Nanobody design against a YhcH/YjgK/YiaL family protein

This site posed a problem of mixed chemistry: a stretch of strands rich in leucine and proline, bordered by loops carrying acidic side chains. Nonpolar surfaces generally need a close fit to exclude water, whereas charged groups need either water or a polar partner. The target was a YhcH/YjgK/YiaL family protein from the Bacteroidota/Chlorobiota group. All structures and binding outcomes described here were computed, and none was measured.

Target sequence: MTFLGGHDLTTLEAGRHDIDGDRLYAIVADDSARDDVNPLEAHRAYIDVQLAVTGSFPVLWRPLETCTMLRADYAADSDIILYDDMPSSLILLEPGTALVLHPNDAHAPQPPDVAVRKIVFKVSVKL

Starting nanobody: DVQLQASGGGSVQAGGSLRLSCVASQNIPPNVLMGWYRQVPGSQRERVALIQNDLAAYAGSVEGRFTISRDNAKNSIYLQMNNLKPEDSAVYYCRANARGIYWGQGTQVTVSS

In silico complex, binder last:
């Protein structure tokens, strides 16, 4: 990916970076430890590609078609629907790997234990 | 408040095995995320293994060698460490994320070549 090859990911400014307008953008975030457990979420308009730049964090996962315990109905302004279902997989996302989350992937990135830098690429499902 | 007591560290030759134990002071519901972490002096503490319900995840450096497990009747989680390498030498900590972050005291693991 040209964006990854053209930048030092550890020194990018936090926040949104447009790559191709709303079709493709990146969110650079510096997270710190929290004591929350995030619920499963899904997106309809975008595919997420999540990377850990520094550190690692857990991600919970479940196939959306198996989710039955609606927590919050879809909100178009945030592109988020929430579920209270128990996860079916637990993934530790580490530097050097990417997690691709399609709209049918309900997922819950969990707070890190130590400070992490992560990038979420948002890839529009529309062309 | 939850108190966590980690034990089972020690010295072992490379290729050996150790089993760490972490006992909680009270029942911890199975949906609470728990784990084992390790730290070498001068470095950040790193995740080694996580467990939630019946689901486990591992750092790539230990996958296939370490196994995390839970015994709810004993309020305990365990880390079975097989085929130990000198780079596994560290202080190991257990952690629970249960309406707050709770850490156990560390237990030293030393692997000699």
């Amino acid at each position: 990916m040209t964006f990854l090859g053209g930048h030092d990911l550890t020194t990018l400014e936090a926040g949104r970076h447009d790559i191709d307008g709303d079709r493709l953008y990146a969110i650079v975030a510096d997270d710190s430890a929290r004591d929350d457990v995030n619920p499963l979420e899904a997106h309809r308009a975008y595919i997420d590609v999540q990377l850990a730049v520094t550190g690692s964090f857990p991600v919970l996962w479940r196939p959306l078609e198996t989710c039955t315990m609606l927590r919050a109905d879809y909100a178009a302004d945030s592109d988020i629907i929430l579920y209270d279902d128990m996860p079916s997989s637990l993934i530790l996302l580490e530097p050097g790997t990417a997690l691709v989350l399609h709209p049918n992937d309900a997922h819950a990135p969990q707070p890190p234990d130590v400070a992490v830098r992560k990038i979420v690429f948002k890839v529009s499902v529309k062309l | 408040d939850v108190q966590l007591q980690a034990s089972g560290g020690g010295s072992v030759q490379a290729g050996g095995s150790l089993r760490l134990s972490c006992v909680a002071s009270q029942n911890i519901p199975p949906n609470v995320l728990m784990g084992w972490y390790r730290q070498v002096p001068g470095s950040q503490r790193e995740r080694v293994a996580l467990i939630q319900n019946d689901l486990a995840a591992y750092a790539g450096s230990v996958e296939g060698r370490f196994t995390i497990s839970r015994d709810n009747a004993k309020n305990s989680i365990y880390l079975q460490m097989n085929n130990l390498k000198p780079e596994d030498s560290a202080v190991y900590y257990c952690r629970a994320n249960a309406r707050g972050i709770y850490w156990g005291q560390g237990t030293q693991v030393t692997v000699s070549s």

Numbering runs sequentially along each chain, without an antibody scheme. Substitutions were always in the nanobody, and the residues they touched belonged to the target. Each variant was built on and compared with the template, the best design up to that point.

Variant 1. Leu33Tyr in CDR1, Leu55Ile in CDR2 and Arg95Lys in CDR3 were combined. Leu33 had grazed the target's Pro58 and Leu90, Leu55 had lain along Pro87, Ser88, Ser89 and Leu90, and Arg95 had formed a salt bridge with Asp113. The calculation strongly disfavored the set. No reliable binding arrangement emerged, so the fault could not be located.

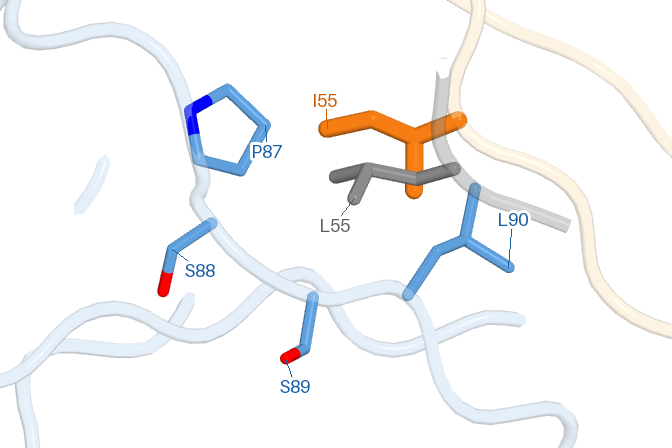
Leu55Ile beside target Pro87 to Leu90, with the old side chain in gray, the new one in orange and target residues in blue. These views use one predicted model apiece and draw its polar contacts as dashes; the discussion ignores those that don't recur across predictions.

Variant 2. Ile51Val, Gln52Thr and Leu55Trp all fell in CDR2. Ile51 had brushed the target's Leu90, Gln52 had just reached Leu60, Pro87 and Leu90, and Leu55 had covered Pro87 to Leu90. Together they were predicted to be very damaging. The nanobody's placement became uncertain, leaving the much bulkier tryptophan only one possible cause.

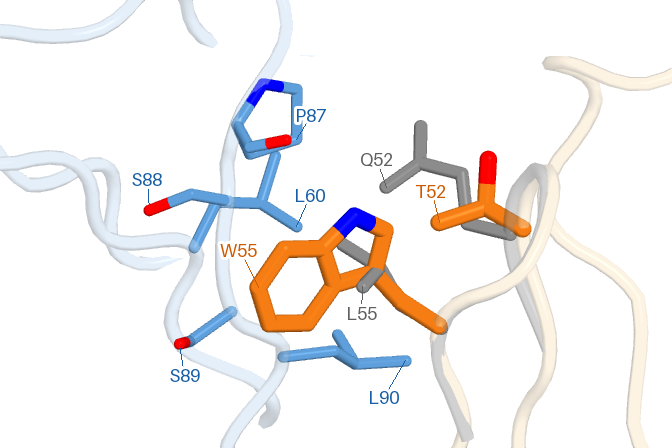
Leu55Trp and Gln52Thr, laid onto the earlier design's pose, near target Leu60 and Pro87 to Leu90.

Variant 3. Gln52Tyr alone replaced the glutamine that skimmed the target's Leu60, Pro87 and Leu90. It was strongly favored by the calculation and became the template. The tyrosine packed against Leu60 and Pro87, probably because a flat ring covered these nonpolar side chains better than a flexible, polar amide.

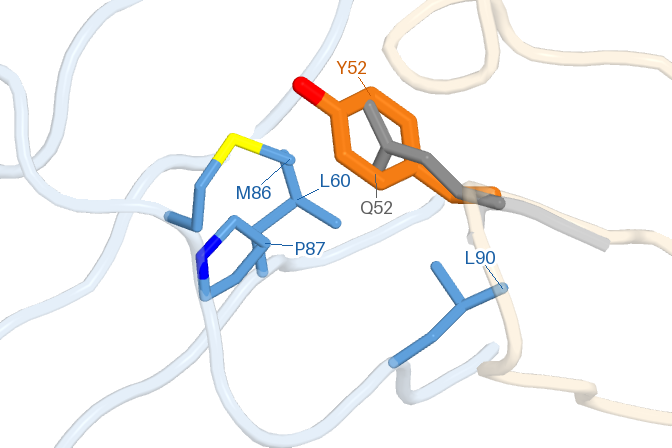
Gln52Tyr among target Leu60, Met86, Pro87 and Leu90.

Variant 4. Leu55Gly and Ala56Tyr were joined by Ile101Gly in CDR3. Leu55 had rested on the target's Pro87 to Leu90, while Ala56 and Ile101 had only brushed Leu90 and Ala33, respectively. The predicted damage was large. Gly55 and Tyr56 scarcely reached Leu90, and Gly101 only grazed Asp35. New contacts from the nanobody's Leu50, Tyr52 and Asn53 apparently could not offset losses that included the packing at position 55.

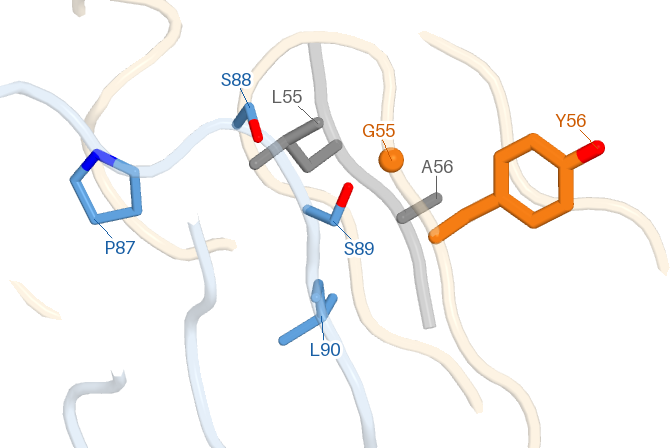
Leu55Gly and Ala56Tyr beside target Pro87 to Leu90.

Variant 5. Leu55Lys came with Tyr58Phe and Gly100Ala. Besides Leu55 on its usual stretch, Tyr58 had lightly touched the target's Leu92 and Glu94, and the Gly100 backbone had hydrogen-bonded to Asp35. This variant was heavily disfavored by the calculation. It gave no dependable model of the complex; partly burying a lysine charge could have been costly, but that was not tested alone.

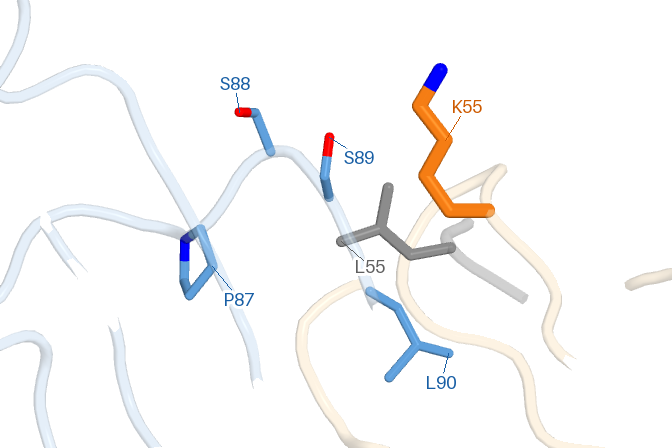
Leu55Lys next to target Pro87 to Leu90.

Variant 6. Leu55Thr put a smaller, polar side chain in place of the leucine lying on target Pro87 to Leu90. The substitution was predicted to be very damaging. Thr55 hydrogen-bonded to the Leu90 backbone but lost the leucine's packing, and the nanobody also lost packing on Met86, Asp35 and Asp113. In this template, the new hydrogen bond seemed a poor exchange.

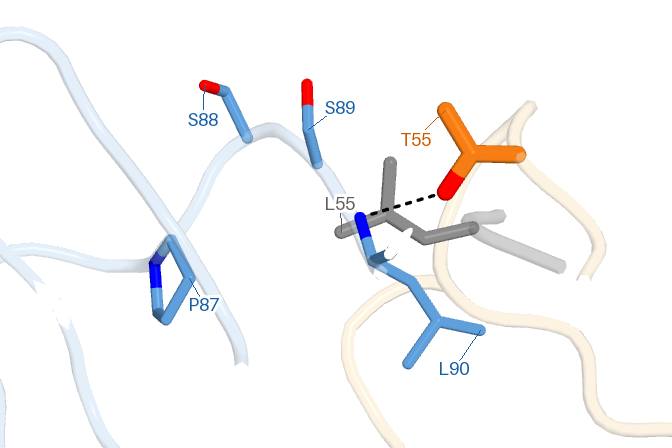
Leu55Thr alongside target Pro87 to Leu90.

Variant 7. Arg95Phe replaced the arginine that packed against the target's Asp113 and paired with its charge. It was predicted to be tolerated, with no clear gain, and the template stayed. Phe95 kept the packing without the salt bridge. That bridge may have been dispensable because the nanobody's framework residues Tyr37 and Arg47 also made polar contacts with Asp113.

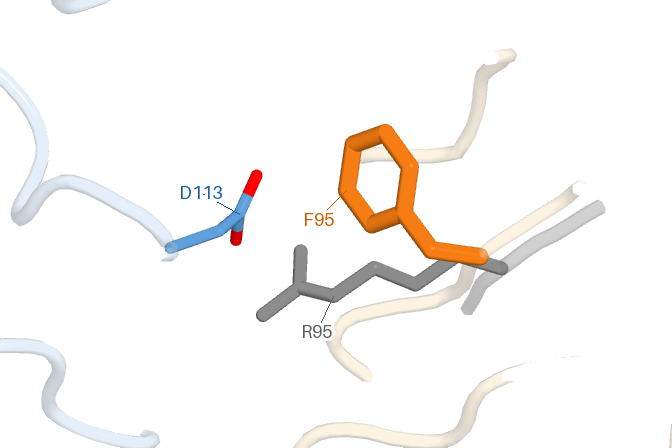
Arg95Phe beside target Asp113.

Variant 8. Tyr52Asp exchanged the ring on the target's Leu60 and Pro87 for a short acid. The calculation disfavored it by a wide margin. No trustworthy pose remained, plausibly because aspartate both removed nonpolar cover and brought a charge to a surface unable to pair with it.

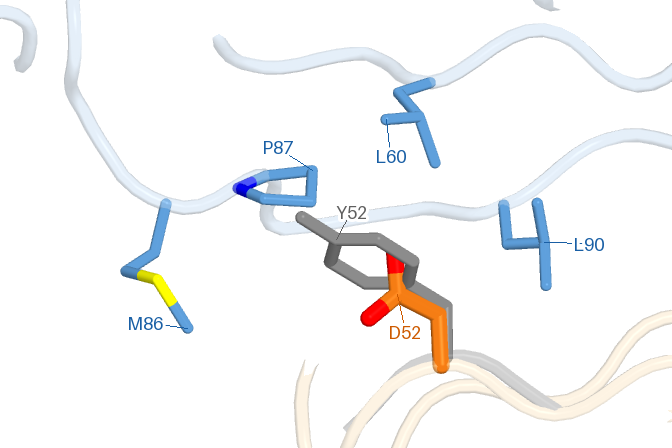
Tyr52Asp near target Leu60, Met86, Pro87 and Leu90.

Variant 9. Leu50Ile, Leu55Glu and Gly100Leu altered, in turn, the contact with the target's Pro58, the packing along Pro87 to Leu90 and the residue hydrogen-bonded to Asp35. The combination was predicted to be highly damaging. Ile50 added Leu90 to its contacts, but Glu55 kept only Ser89 and a hydrogen bond to the Leu90 backbone, and Leu100 lost its bond to Asp35. Either loss could have contributed.

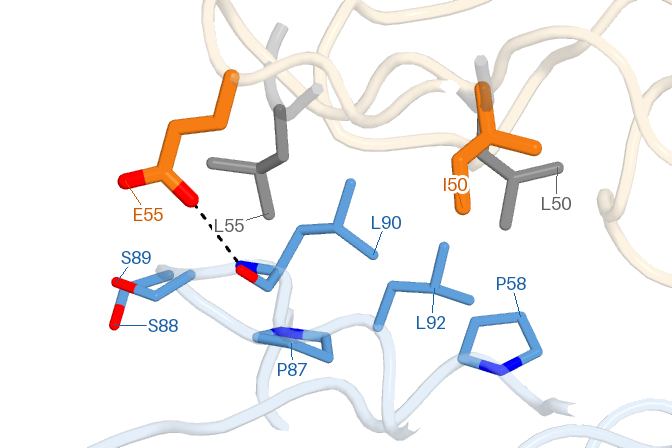
Leu55Glu and Leu50Ile with target Pro58, Pro87 to Leu90 and Leu92.

Variant 10. Leu55Val and Ala57Thr changed neighbors along one target segment, where Leu55 had covered Pro87 to Leu90 and Ala57 had sat against Leu90 and Ile91. The pair was strongly disfavored by the calculation. The pose became unreliable; branching close to the backbone might have crowded the strand, though neither substitution was isolated.

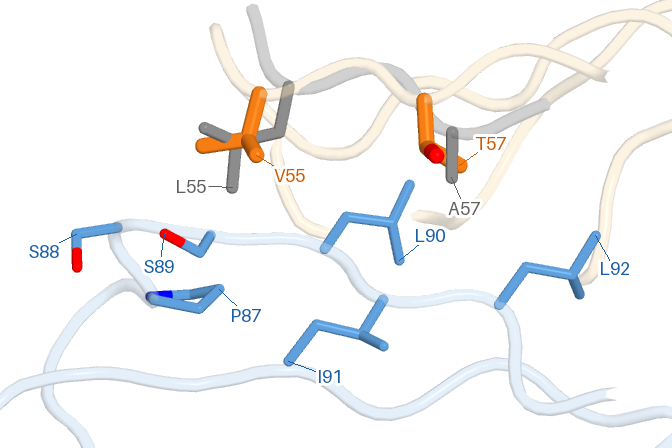
Leu55Val and Ala57Thr along target Pro87 to Leu92.

Variant 11. Asn97Asp gave a negative charge to a CDR3 residue that had rested against the target's Asp35. It was predicted to be damaging. Asp97 held no stable contact, and the nanobody's Tyr37 lost its hydrogen bond to Asp113. Repulsion from the acidic loop was the likely reason.

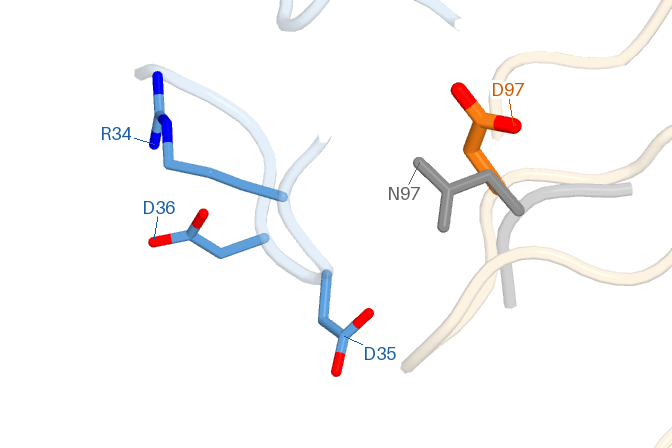
Asn97Asp near target Arg34, Asp35 and Asp36.

Variant 12. Leu55Trp was paired with Arg99Tyr, replacing the leucine on target Pro87 to Leu90 and an arginine that just reached Asp35. The calculation came out heavily against them. As with the earlier tryptophan at 55, no settled pose was found, which suggested limited room there, although both cases included other substitutions.

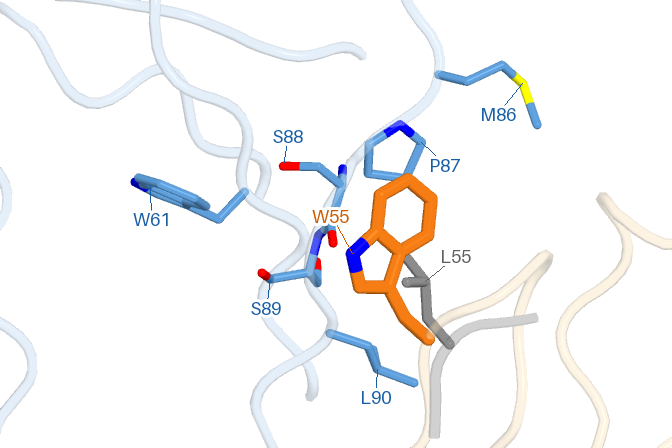
Leu55Trp, laid onto the earlier design's pose, near target Trp61 and Met86 to Leu90.

Variant 13. Leu33Phe, Asn53Asp and Ala56Thr were introduced together. Leu33 had packed against the target's Pro58 and Asn53 against Met86, while Ala56 had grazed Leu90. The set was predicted to be advantageous and became the template. Phe33 spread across Val37, Pro58, Leu60, Leu90 and Gln110, and the nanobody's Tyr52 now reached Val37 too. Contacts at 53 and 56 were unchanged, so broader nonpolar cover was a plausible explanation, though the gain belonged to the whole set.

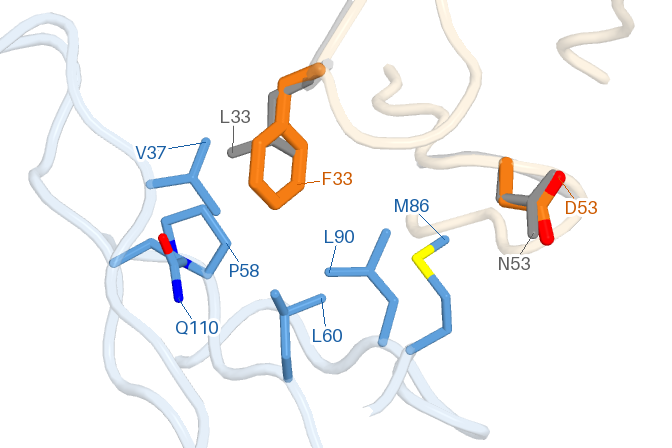
Leu33Phe and Asn53Asp with target Val37, Pro58, Leu60, Met86, Leu90 and Gln110.

Variant 14. Pro30Ser and Asn31Asp in CDR1 accompanied Leu55Ile. Pro30 had made no lasting contact, Asn31 had touched the target's Met86, and Leu55 had spanned Pro87 to Leu90. The calculation disfavored this variant. Ile55 preserved the leucine's contacts, but Ser30 made none, Asp31 left Met86, and the nanobody's Phe33 lost Val37. This hinted at a disturbed CDR1.

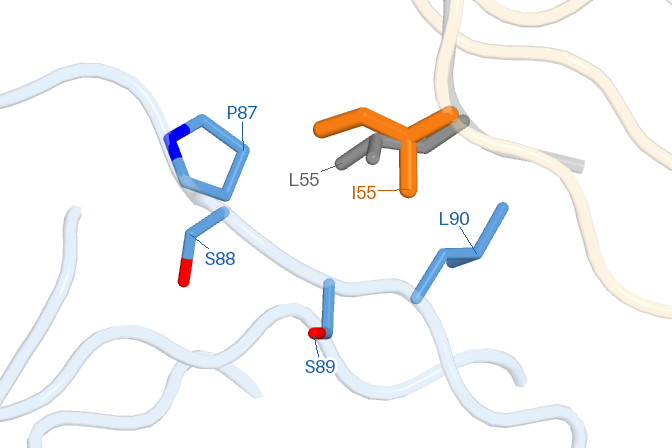
Leu55Ile against target Pro87 to Leu90.

Variant 15. Leu55Thr was combined with Tyr58His. The leucine had still lain along target Pro87 to Leu90, and the tyrosine had brushed Leu92. The pair was favored by the calculation and was carried forward as the template. Unlike in variant 6, Thr55 kept the packing along the whole stretch. His58 only grazed Leu92, and the nanobody's Tyr52 gained Met86. The substitutions from variant 13, or His58 itself, may have let threonine seat differently, but the contacts did not settle why the outcome reversed.

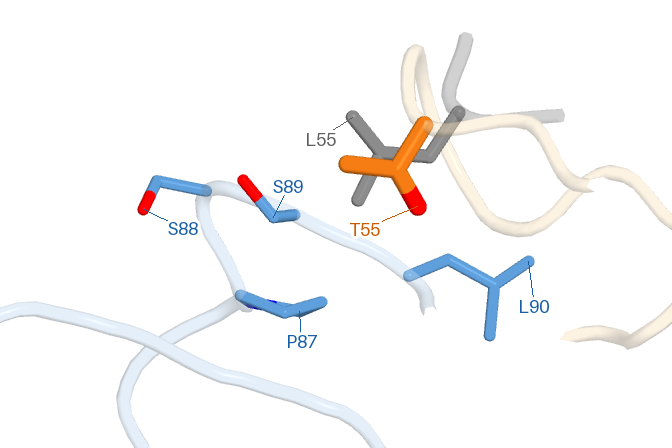
Leu55Thr with target Pro87 to Leu90.

Variant 16. Ile51Ala, Asp53Asn and Ala59Lys changed residues that had, respectively, brushed the target's Leu90, packed on Met86, and skimmed Leu92 and Glu94. They were predicted to be tolerated, without improving on the template, which was kept. Contacts at 51 and 53 persisted, and Lys59 formed a salt bridge with Glu94. Such a pair may add little where water competes for both charges.

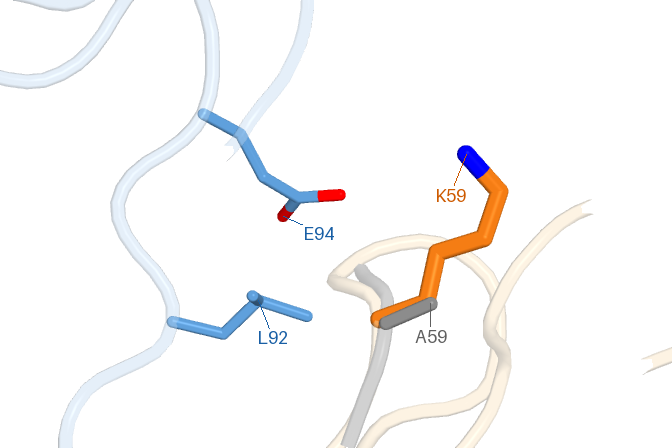
Ala59Lys near target Leu92 and Glu94.

Variant 17. Phe33Ser replaced the ring covering the target's Val37, Leu60, Leu90 and Gln110. Severe damage was predicted. Ser33 made no lasting contact, the nanobody's Thr55 lost Leu90, and its Arg47 lost a hydrogen bond to the target's Ser56 backbone. This single substitution suggested that the ring both filled the patch and steadied nearby contacts.

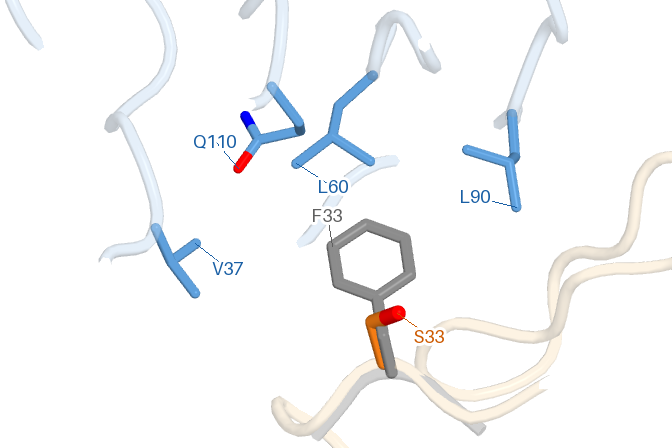
Phe33Ser facing target Val37, Leu60, Leu90 and Gln110.

Variant 18. Tyr52Trp enlarged the ring lying on the target's Val37, Leu60, Met86 and Pro87. It was strongly disfavored by the calculation. Trp52 lost Met86 while keeping the rest, and the nanobody's Phe33 lost Val37. The larger indole probably fitted poorly in a patch shared with that phenylalanine.

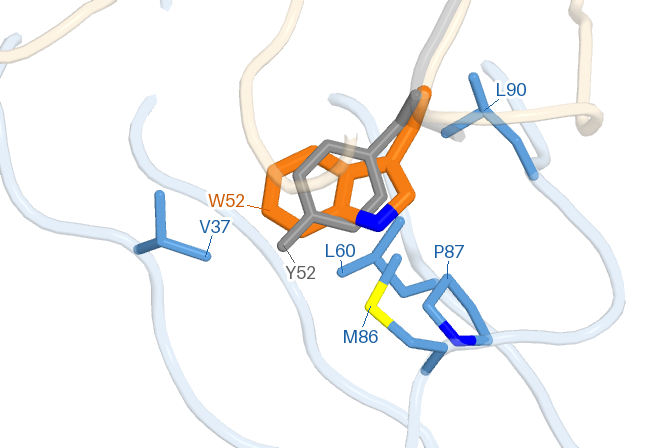
Tyr52Trp among target Val37, Leu60, Met86, Pro87 and Leu90.

The best design was variant 15, carrying Leu33Phe, Gln52Tyr, Asn53Asp, Leu55Thr, Ala56Thr and Tyr58His. It was strongly favored over the starting nanobody, and its interface was predicted with confidence.

Final nanobody: DVQLQASGGGSVQAGGSLRLSCVASQNIPPNVFMGWYRQVPGSQRERVALIYDDTTAHAGSVEGRFTISRDNAKNSIYLQMNNLKPEDSAVYYCRANARGIYWGQGTQVTVSS

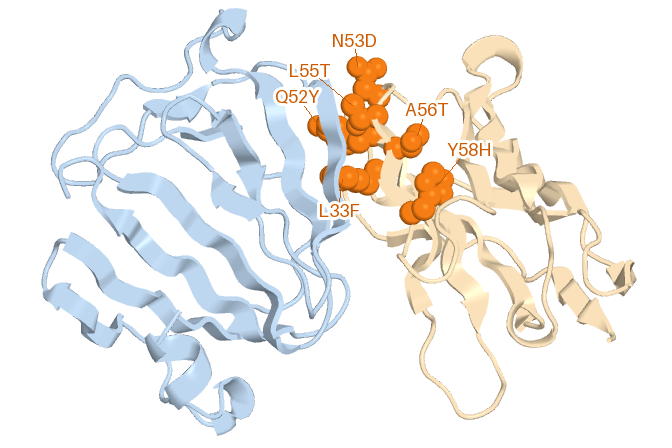
The whole final complex, with the target in pale blue, the nanobody in pale orange and side chains that differ from the start as orange spheres.

The predictions favored, above all, two closely fitted aromatic rings: nanobody Phe33 over the target's Val37, Leu60, Leu90 and Gln110, and Tyr52 over Val37, Leu60, Met86 and Pro87. Serine at 33 and either aspartate or tryptophan at 52 were disfavored. At nanobody position 55, they favored a modest, uncharged side chain packed along Pro87 to Leu90: leucine, or threonine in the final context only. Variants with glycine, tryptophan or a charge there all fared badly, though each carried other substitutions.

Around this core, the nanobody's Leu50 and Ala57 supplied nonpolar contacts, and its Tyr37 and Arg47 engaged the target's Asp113, although none was tested alone. Salt bridges from positions 59 and 95 appeared optional. The predictions favored neutral asparagine over an acid at 97, beside the target's Asp35, and generally preferred intact packing to added polar bonds.